Working through point mutations in a 63-residue minibinder against a RelE/ParE family toxin

Target, a bacterial type II toxin-antitoxin system toxin of the RelE/ParE family: MRPRHKYEVKIMPHATRSLKKLNRDRELLERIDREIQSLVENPRPQGCKKLRSSKHDNLYRLRVGDWRILYAIEDDKLIVLILEVVRRDSAYIDI

Starting minibinder: MSEEELSEEEFIDALLDFTHSDEFKEFEELVKKYGSFNTIAGAMKAEDLFDKYFEKFLKKKYA

Predicted structure:
Amino acid sequence: MRPRHKYEVKIMPHATRSLKKLNRDRELLERIDREIQSLVENPRPQGCKKLRSSKHDNLYRLRVGDWRILYAIEDDKLIVLILEVVRRDSAYIDI
Amino acid sequence: MSEEELSEEEFIDALLDFTHSDEFKEFEELVKKYGSFNTIAGAMKAEDLFDKYFEKFLKKKYA
């Protein structure tokens, strides 16, 4: 389903610490940034996965190479919250 | 106090809860003076301020 409105992206500064490890891979960092910014237009793109949580039902992840972008969608506010960017081994993995 | 003290699920839940808190609102007001955190670069500039307010929130939640 395509939303009629653009979302605002808010990147939690906690999430950027993992990205500092990518200083030497500017192409991957730029690719991650492009995927984050594309959520403005479509917060549920092809390849996203809704995550299970006992407390929250709006958590998603999106893959970029070996990395995962963990985010929350607040449809009523038109906000996407980028919560964490992690490698596949250390995140909410596909459970 | 590290992320190992909280499970990954608990940590993500705490982050999301923080975004609805008074501490986060205060953080957002301050960060507006630096620009915005809708970009990676902007968010990197706000890391220390974010940690201050998130830690304050966690102390209330887990006190």

The binding changes described here, like the structures, come out of a computational model; none of them has been observed in an experiment. Toxins of this family are normally held in check by a partner antitoxin.

The site on the target combines two helices (P13 to K20 and L29 to Q37) with strands that include K10, I11, L59, E74, L81, L83 and E84, plus loop residues such as M12 and K55. It is greasy in the middle and largely basic around it, with K10, R17, K20 and K55 all in reach. The starting binder answers with three helices. In helix 1, I12, L15 and L16 lie against the target's L59 and L83. In the loop before helix 3, F37 pairs backbone to backbone with the target's I11. In helix 3, F50 covers the target's M12, P13 and H14, while the binder's E28, E47 and D51 form salt bridges with the target's lysines and arginine.

Step 1 is E8Q+D13E, both in helix 1, and the modelled interaction stays about level, so the best design so far is unchanged. The binder's E8 rests on the target's A91 and Y92, and Q8 keeps only Y92. D13 hydrogen-bonds to the target's S53 and touches K55 and H56; E13 keeps S53 and H56. Both replacements resemble the originals in size and polarity, which probably explains the small effect.

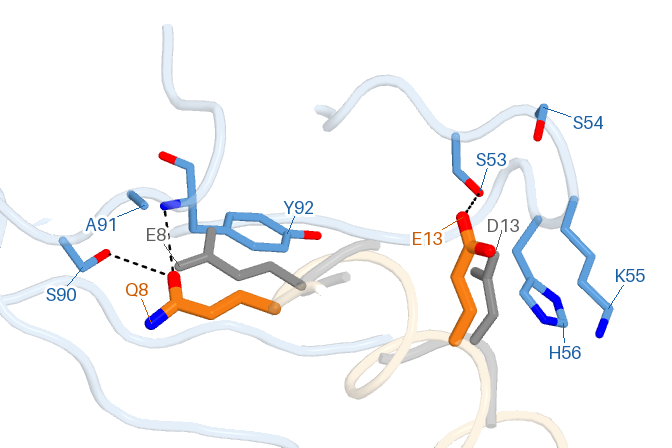
Close-up of E8Q and D13E, with the old side chains gray, the new ones orange and the target's S53, S54, K55, H56, S90, A91 and Y92 blue. Here and below, any dashes link polar atoms that lie close in one sampled model; only those that persist from model to model count as bonds in the text.

Step 2 tries F27Y in helix 2. Predicted binding barely moves, and F27 stays. The phenylalanine sits against the target's P13, a contact the tyrosine nearly loses. Elsewhere the binder's I40 gains the target's I32 and I36, while D17 loses its salt bridge with K55 and F37 lets go of I11 and M12. These gains and losses may roughly cancel.

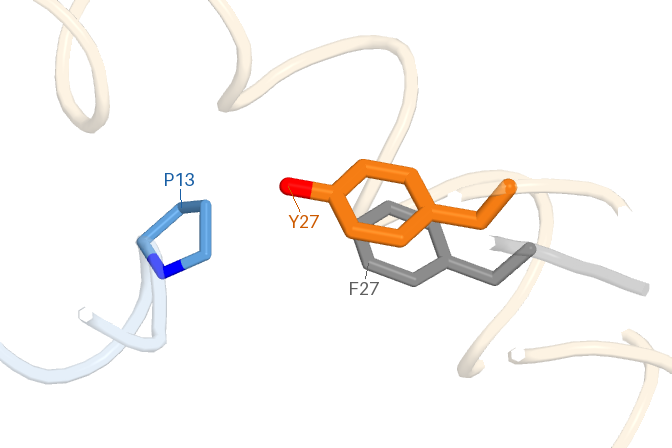
Close-up of F27Y beside the target's P13.

Step 3 is E9A, which removes a charged side chain from helix 1. The model sees no real difference, and the mutation is not carried forward. The side chain of E9 hydrogen-bonds to the target's S54, at both that serine's side chain and its backbone; A9 has no lasting contact. The binder's N38 gains a hydrogen bond to the backbone of the target's V9, and A43 loses P13. The likely reading is that the bonds to S54 contribute little.

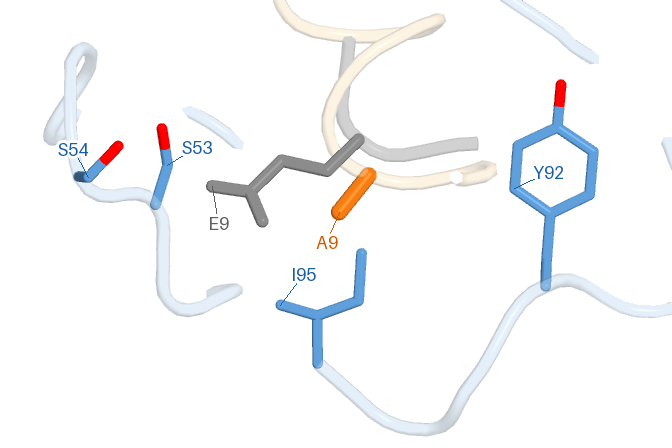
Close-up of E9A, with the target's S53, S54, Y92 and I95.

Step 4 combines E8M in helix 1 with A43L in helix 3. The modelled interaction gets much weaker, and the best design so far stands. Before the change, the binder's E8 touches the target's A91 and Y92, and the small A43 fits against I11 and P13. Afterwards the model cannot settle on how the two proteins dock, so there are no new contacts to interpret. A bulkier leucine at 43 may not fit, but the pair was tested together and the blame can't be divided.

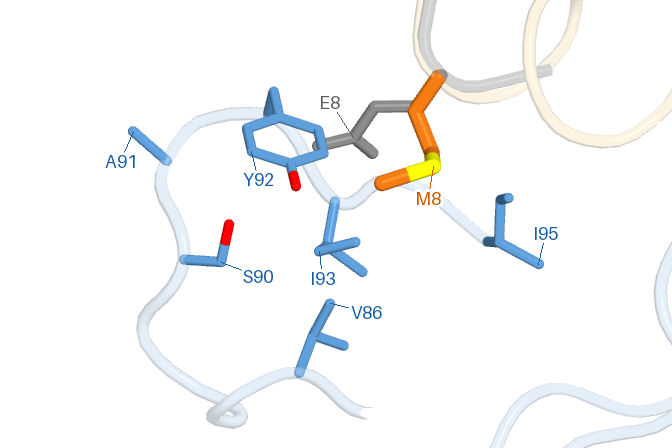
Close-up of E8M, with the target's V86, S90, A91, Y92, I93 and I95.

Step 5 is L15V+F37M, and the prediction is a near tie, so neither mutation is kept. In helix 1, L15 lies against the target's L83, whereas the shorter V15 touches M12 instead. In the loop, F37 covers the target's K10, I11 and M12; M37 covers K10 and P13 and keeps the backbone pairing with I11. All four side chains are nonpolar, which fits the mild result.

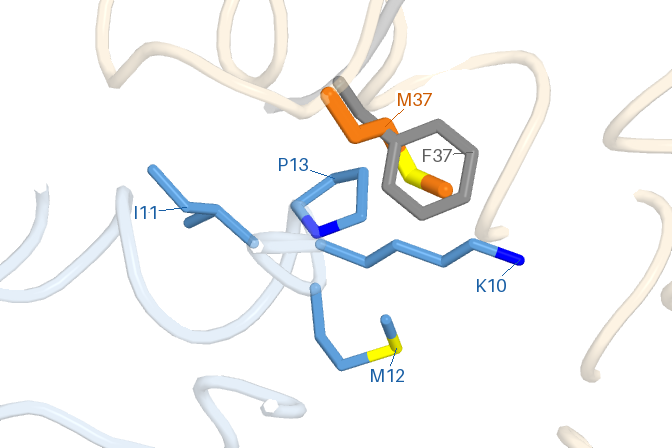
Close-up of F37M, with the target's K10, I11, M12 and P13.

Step 6 returns to the loop with F37Y alone. It is expected neither to help nor to hurt, and F37 remains. The tyrosine keeps every contact of the phenylalanine: the target's K10, I11 and M12, plus the backbone pairing with I11. Both rings are aromatic and similar in size, so a tie is unsurprising.

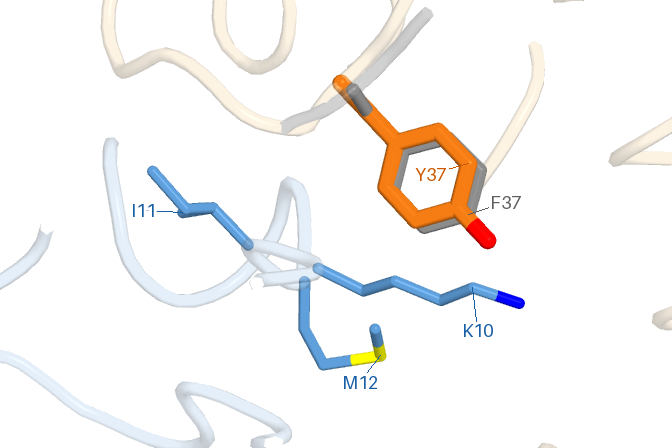
Close-up of F37Y, with the target's K10, I11 and M12.

Step 7 makes a single change in helix 3, A43N. It is expected to hurt badly, and it is dropped. A43 is a small nonpolar residue against the target's I11 and P13. With asparagine there, the model no longer finds a docking it trusts, so the new contacts are unknown. A plausible cause is that a larger, polar side chain suits this nonpolar spot poorly.

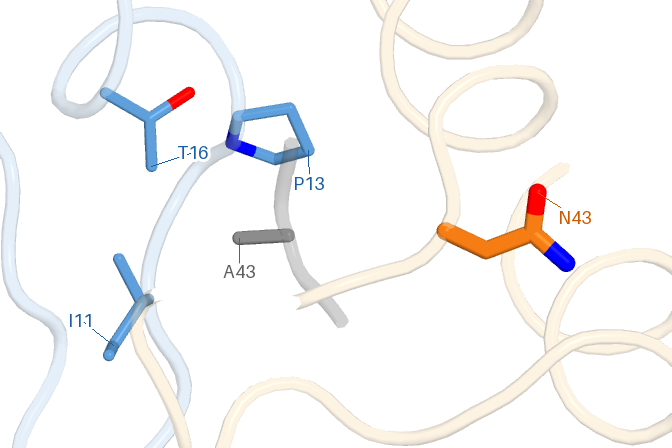
Close-up of A43N laid onto the earlier design's pose, with the target's I11, P13 and T16.

Step 8 is L16S in helix 1. The modelled interaction gets weaker, and L16 stays. The leucine sits on the target's H56 and L59; the serine still reaches H56 but loses L59, and the binder's E8 also loses Y92. Serine is small and polar, so it probably can't replace the greasy contact with L59.

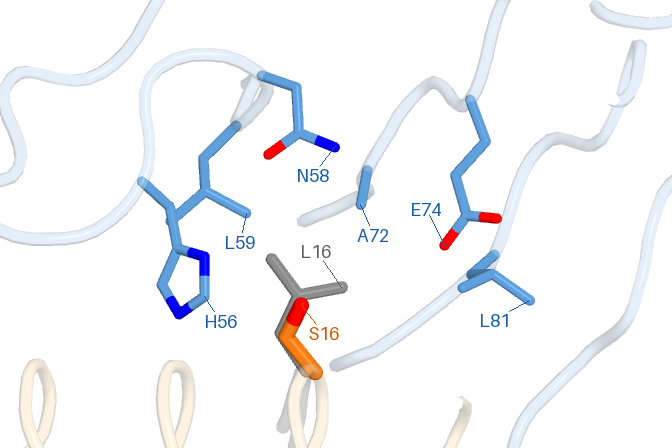
Close-up of L16S, with the target's H56, N58, L59, A72, E74 and L81.

Step 9 pairs E28R in helix 2 with F50H in helix 3. Together they are expected to hurt, and the best design so far does not change. E28 makes a salt bridge with the target's K10, whereas R28 puts a second positive charge beside that lysine. F50 covers the target's M12, P13 and H14, and H50 keeps only the first two. Repulsion at K10 is a likely contributor, but the test doesn't separate the two mutations.

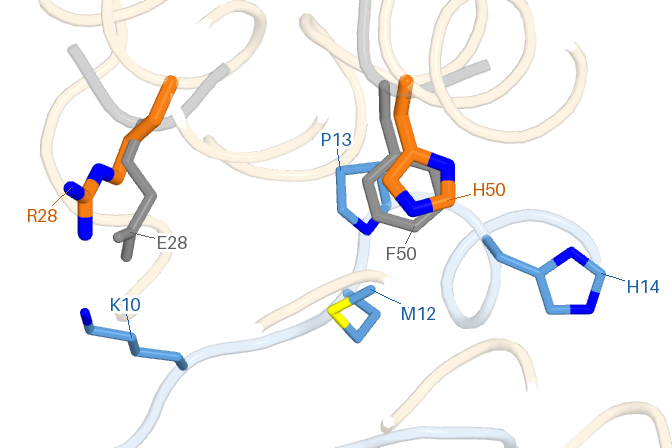
Close-up of E28R and F50H, with the target's K10, M12, P13 and H14.

Step 10 is E8H+F11L, both in helix 1. The modelled interaction gets stronger, and this pair becomes the best design so far. The old E8 touches the target's A91 and Y92; H8 keeps Y92 and adds a hydrogen bond to E84. L11 holds the same contact with the target's H14 that F11 had. Nearby, the binder's E3 now bonds to H14 and forms a salt bridge with R17, although L15 loses L83. Swapping an acid for histidine near the target's acidic E84 probably helps, but the share due to F11L is unknown.

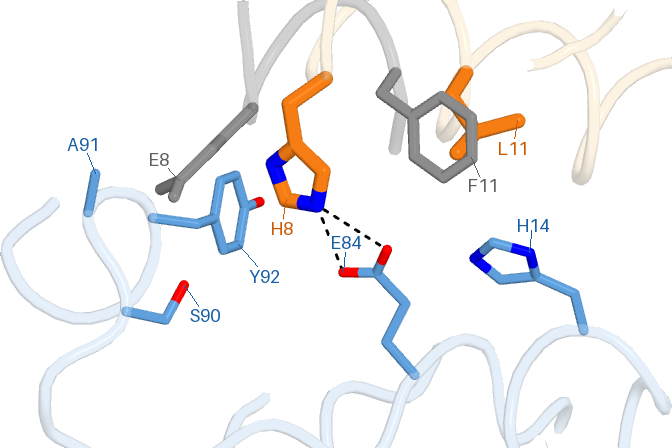
Close-up of E8H and F11L, with the target's H14, E84, S90, A91 and Y92.

Step 11 adds F27L, in helix 2, to that design. The modelled interaction gets much stronger, and L27 is carried forward. Oddly, F27 touches the target's P13 while L27 has no steady contact at all. The gains are elsewhere: the binder's L15 returns to L83, F18 reaches P13, and N38 hydrogen-bonds to the target's E8. There are losses too, including F50's contact with H14. The contacts don't account for so large an effect.

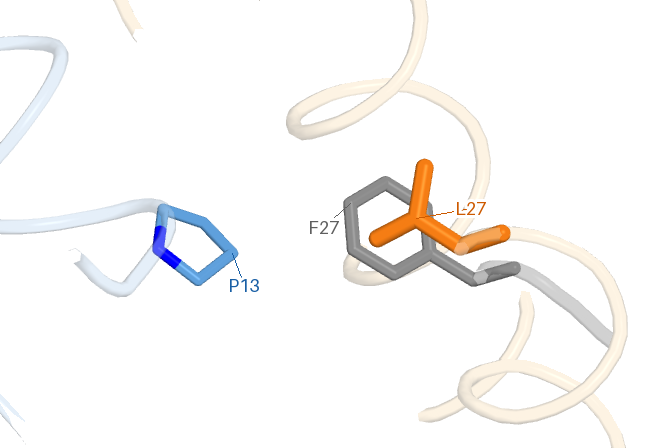
Close-up of F27L beside the target's P13.

Step 12 is H20Q+N38I, on the design that now carries H8, L11 and L27. The modelled interaction gets weaker, and neither mutation is kept. At the end of helix 1, H20 and Q20 alike only graze the target's K77. In the loop, N38's side chain hydrogen-bonds to the target's E8 and to the backbone of V9; I38 loses both, keeping only its own backbone's bond to Q37. Isoleucine's side chain can't hydrogen-bond, so N38I is the likelier culprit, though the two were not tested apart.

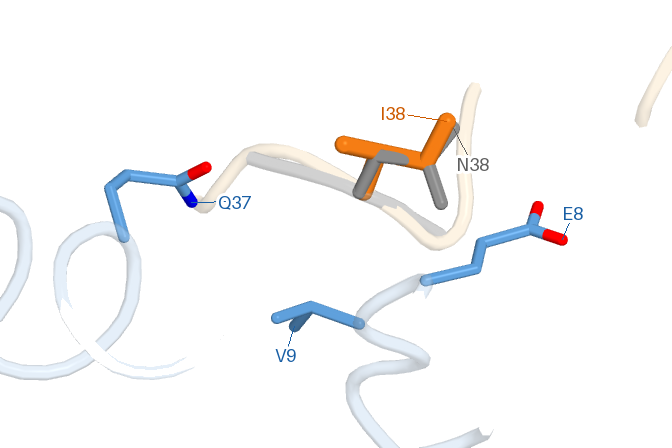
Close-up of N38I, with the target's E8, V9 and Q37.

Step 13 is H20E on its own. Predicted binding is essentially unchanged, and H20 stays. The glutamate turns a glancing contact into a salt bridge with the target's K77, but it also sits near the target's E74, another negative charge. Attraction and repulsion may offset each other.

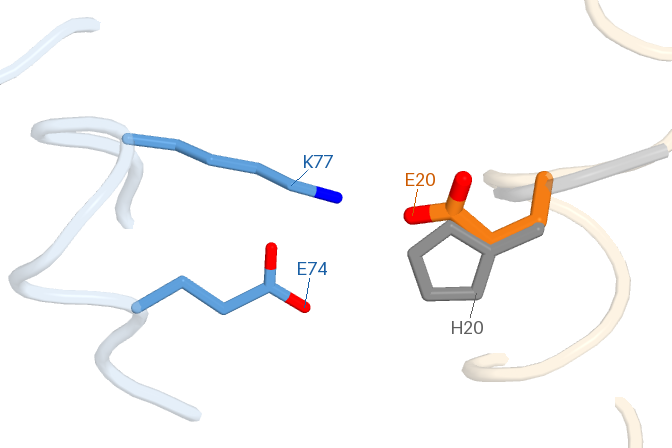
Close-up of H20E, with the target's E74 and K77.

Step 14 is F50R in helix 3. It is expected to hurt, and F50 is retained. The phenylalanine lies against the target's P13 and T16. The arginine gives that up for hydrogen bonds to T16 and to the backbones of I11 and M12, and the binder's I40 loses I36. The new polar bonds evidently don't make up the difference in the model, perhaps because this spot favors a nonpolar ring.

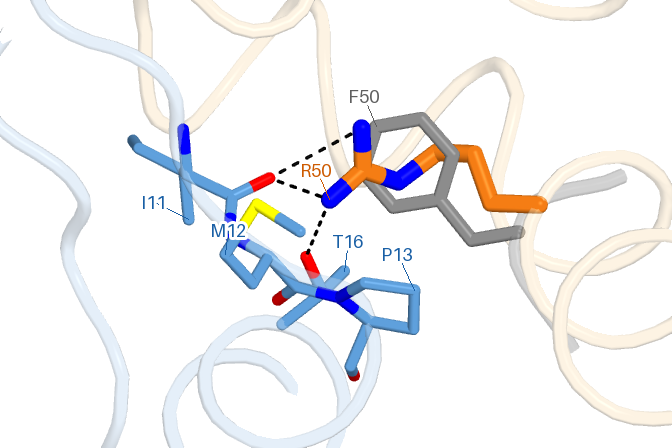
Close-up of F50R, with the target's I11, M12, P13 and T16.

Step 15 is I12L, in the middle of helix 1. The modelled interaction gets much weaker, and I12 stays. Isoleucine touches the target's L59, L83 and E84; leucine loses L59. Farther off, the binder's F18 loses P13 and I40 loses I32 and I36, while L16 gains A72. The two side chains are equally greasy but differently branched, so shape may matter here, though the contacts only partly explain so large a drop.

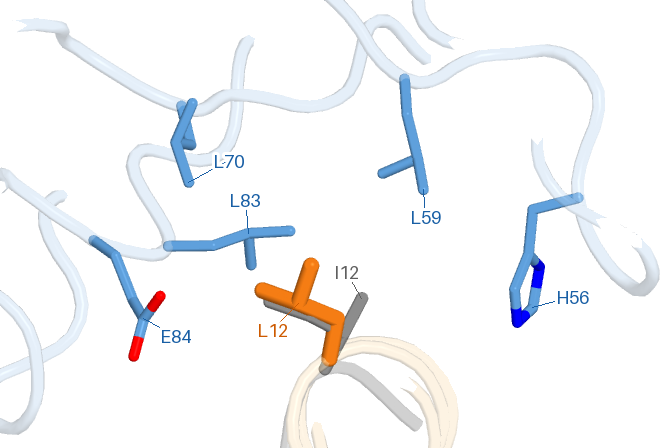
Close-up of I12L, with the target's H56, L59, L70, L83 and E84.

Step 16 puts a polar ring at the same position, I12H. This too is expected to hurt badly, and the best design so far stands. H12 hydrogen-bonds to the target's E84 but loses both L59 and L83, and the binder's D13 loses its salt bridge with K55. One bond to E84 probably can't pay for leaving two leucines uncovered.

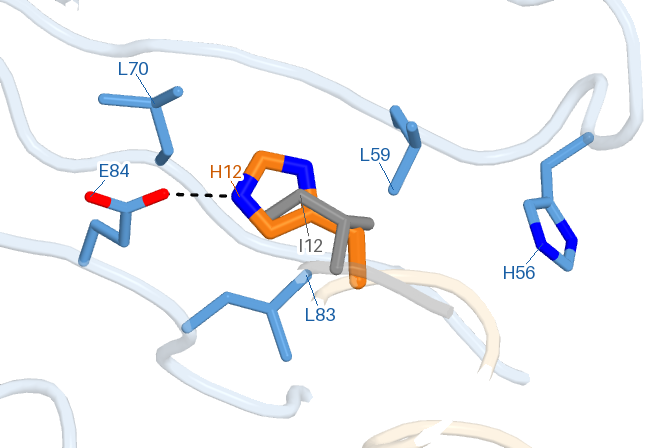
Close-up of I12H, with the target's H56, L59, L70, L83 and E84.

The overall best is therefore the starting binder with E8H, F11L and F27L, and its modelled interaction is much stronger than the start's: MSEEELSHEELIDALLDFTHSDEFKELEELVKKYGSFNTIAGAMKAEDLFDKYFEKFLKKKYA

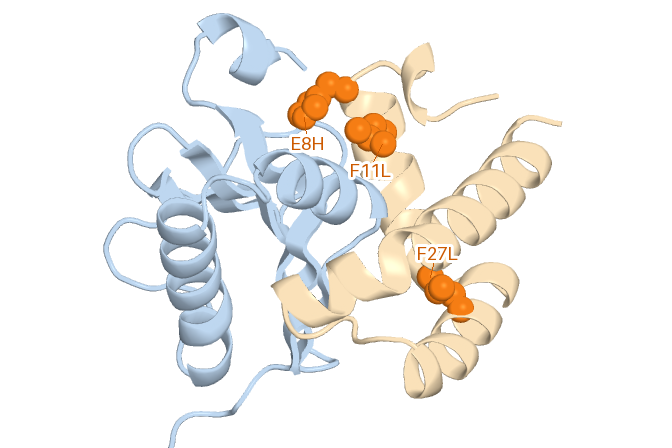
The whole final complex, target pale blue and binder pale orange, with the side chains that differ from the start shown as orange spheres.

What does this target want from a binder? The predictions favor a greasy helix 1 over the target's L59 and L83, with isoleucine at 12, where even leucine does badly, and leucine rather than serine at 16. Position 50 should probably stay phenylalanine against P13, since arginine loses ground and histidine was in a losing pair. Position 43 favors small alanine; asparagine fails there, and leucine fell in a pair. Leucine at 27 is strongly favored over phenylalanine, for reasons the contacts leave open, and tyrosine gains nothing. Histidine at 8, near E84, looks good together with leucine at 11.

Around that core, keep acids facing the target's bases: E28 by K10, E47 by K20, D51 by R17. Only E28 was changed, and only in a pair. Asparagine at 38 is worth keeping for its hydrogen bonds, with similar caution. Positions 9, 20 and 37 look tolerant of the changes tried. Avoid polar side chains over the greasy center, and positive charge next to K10.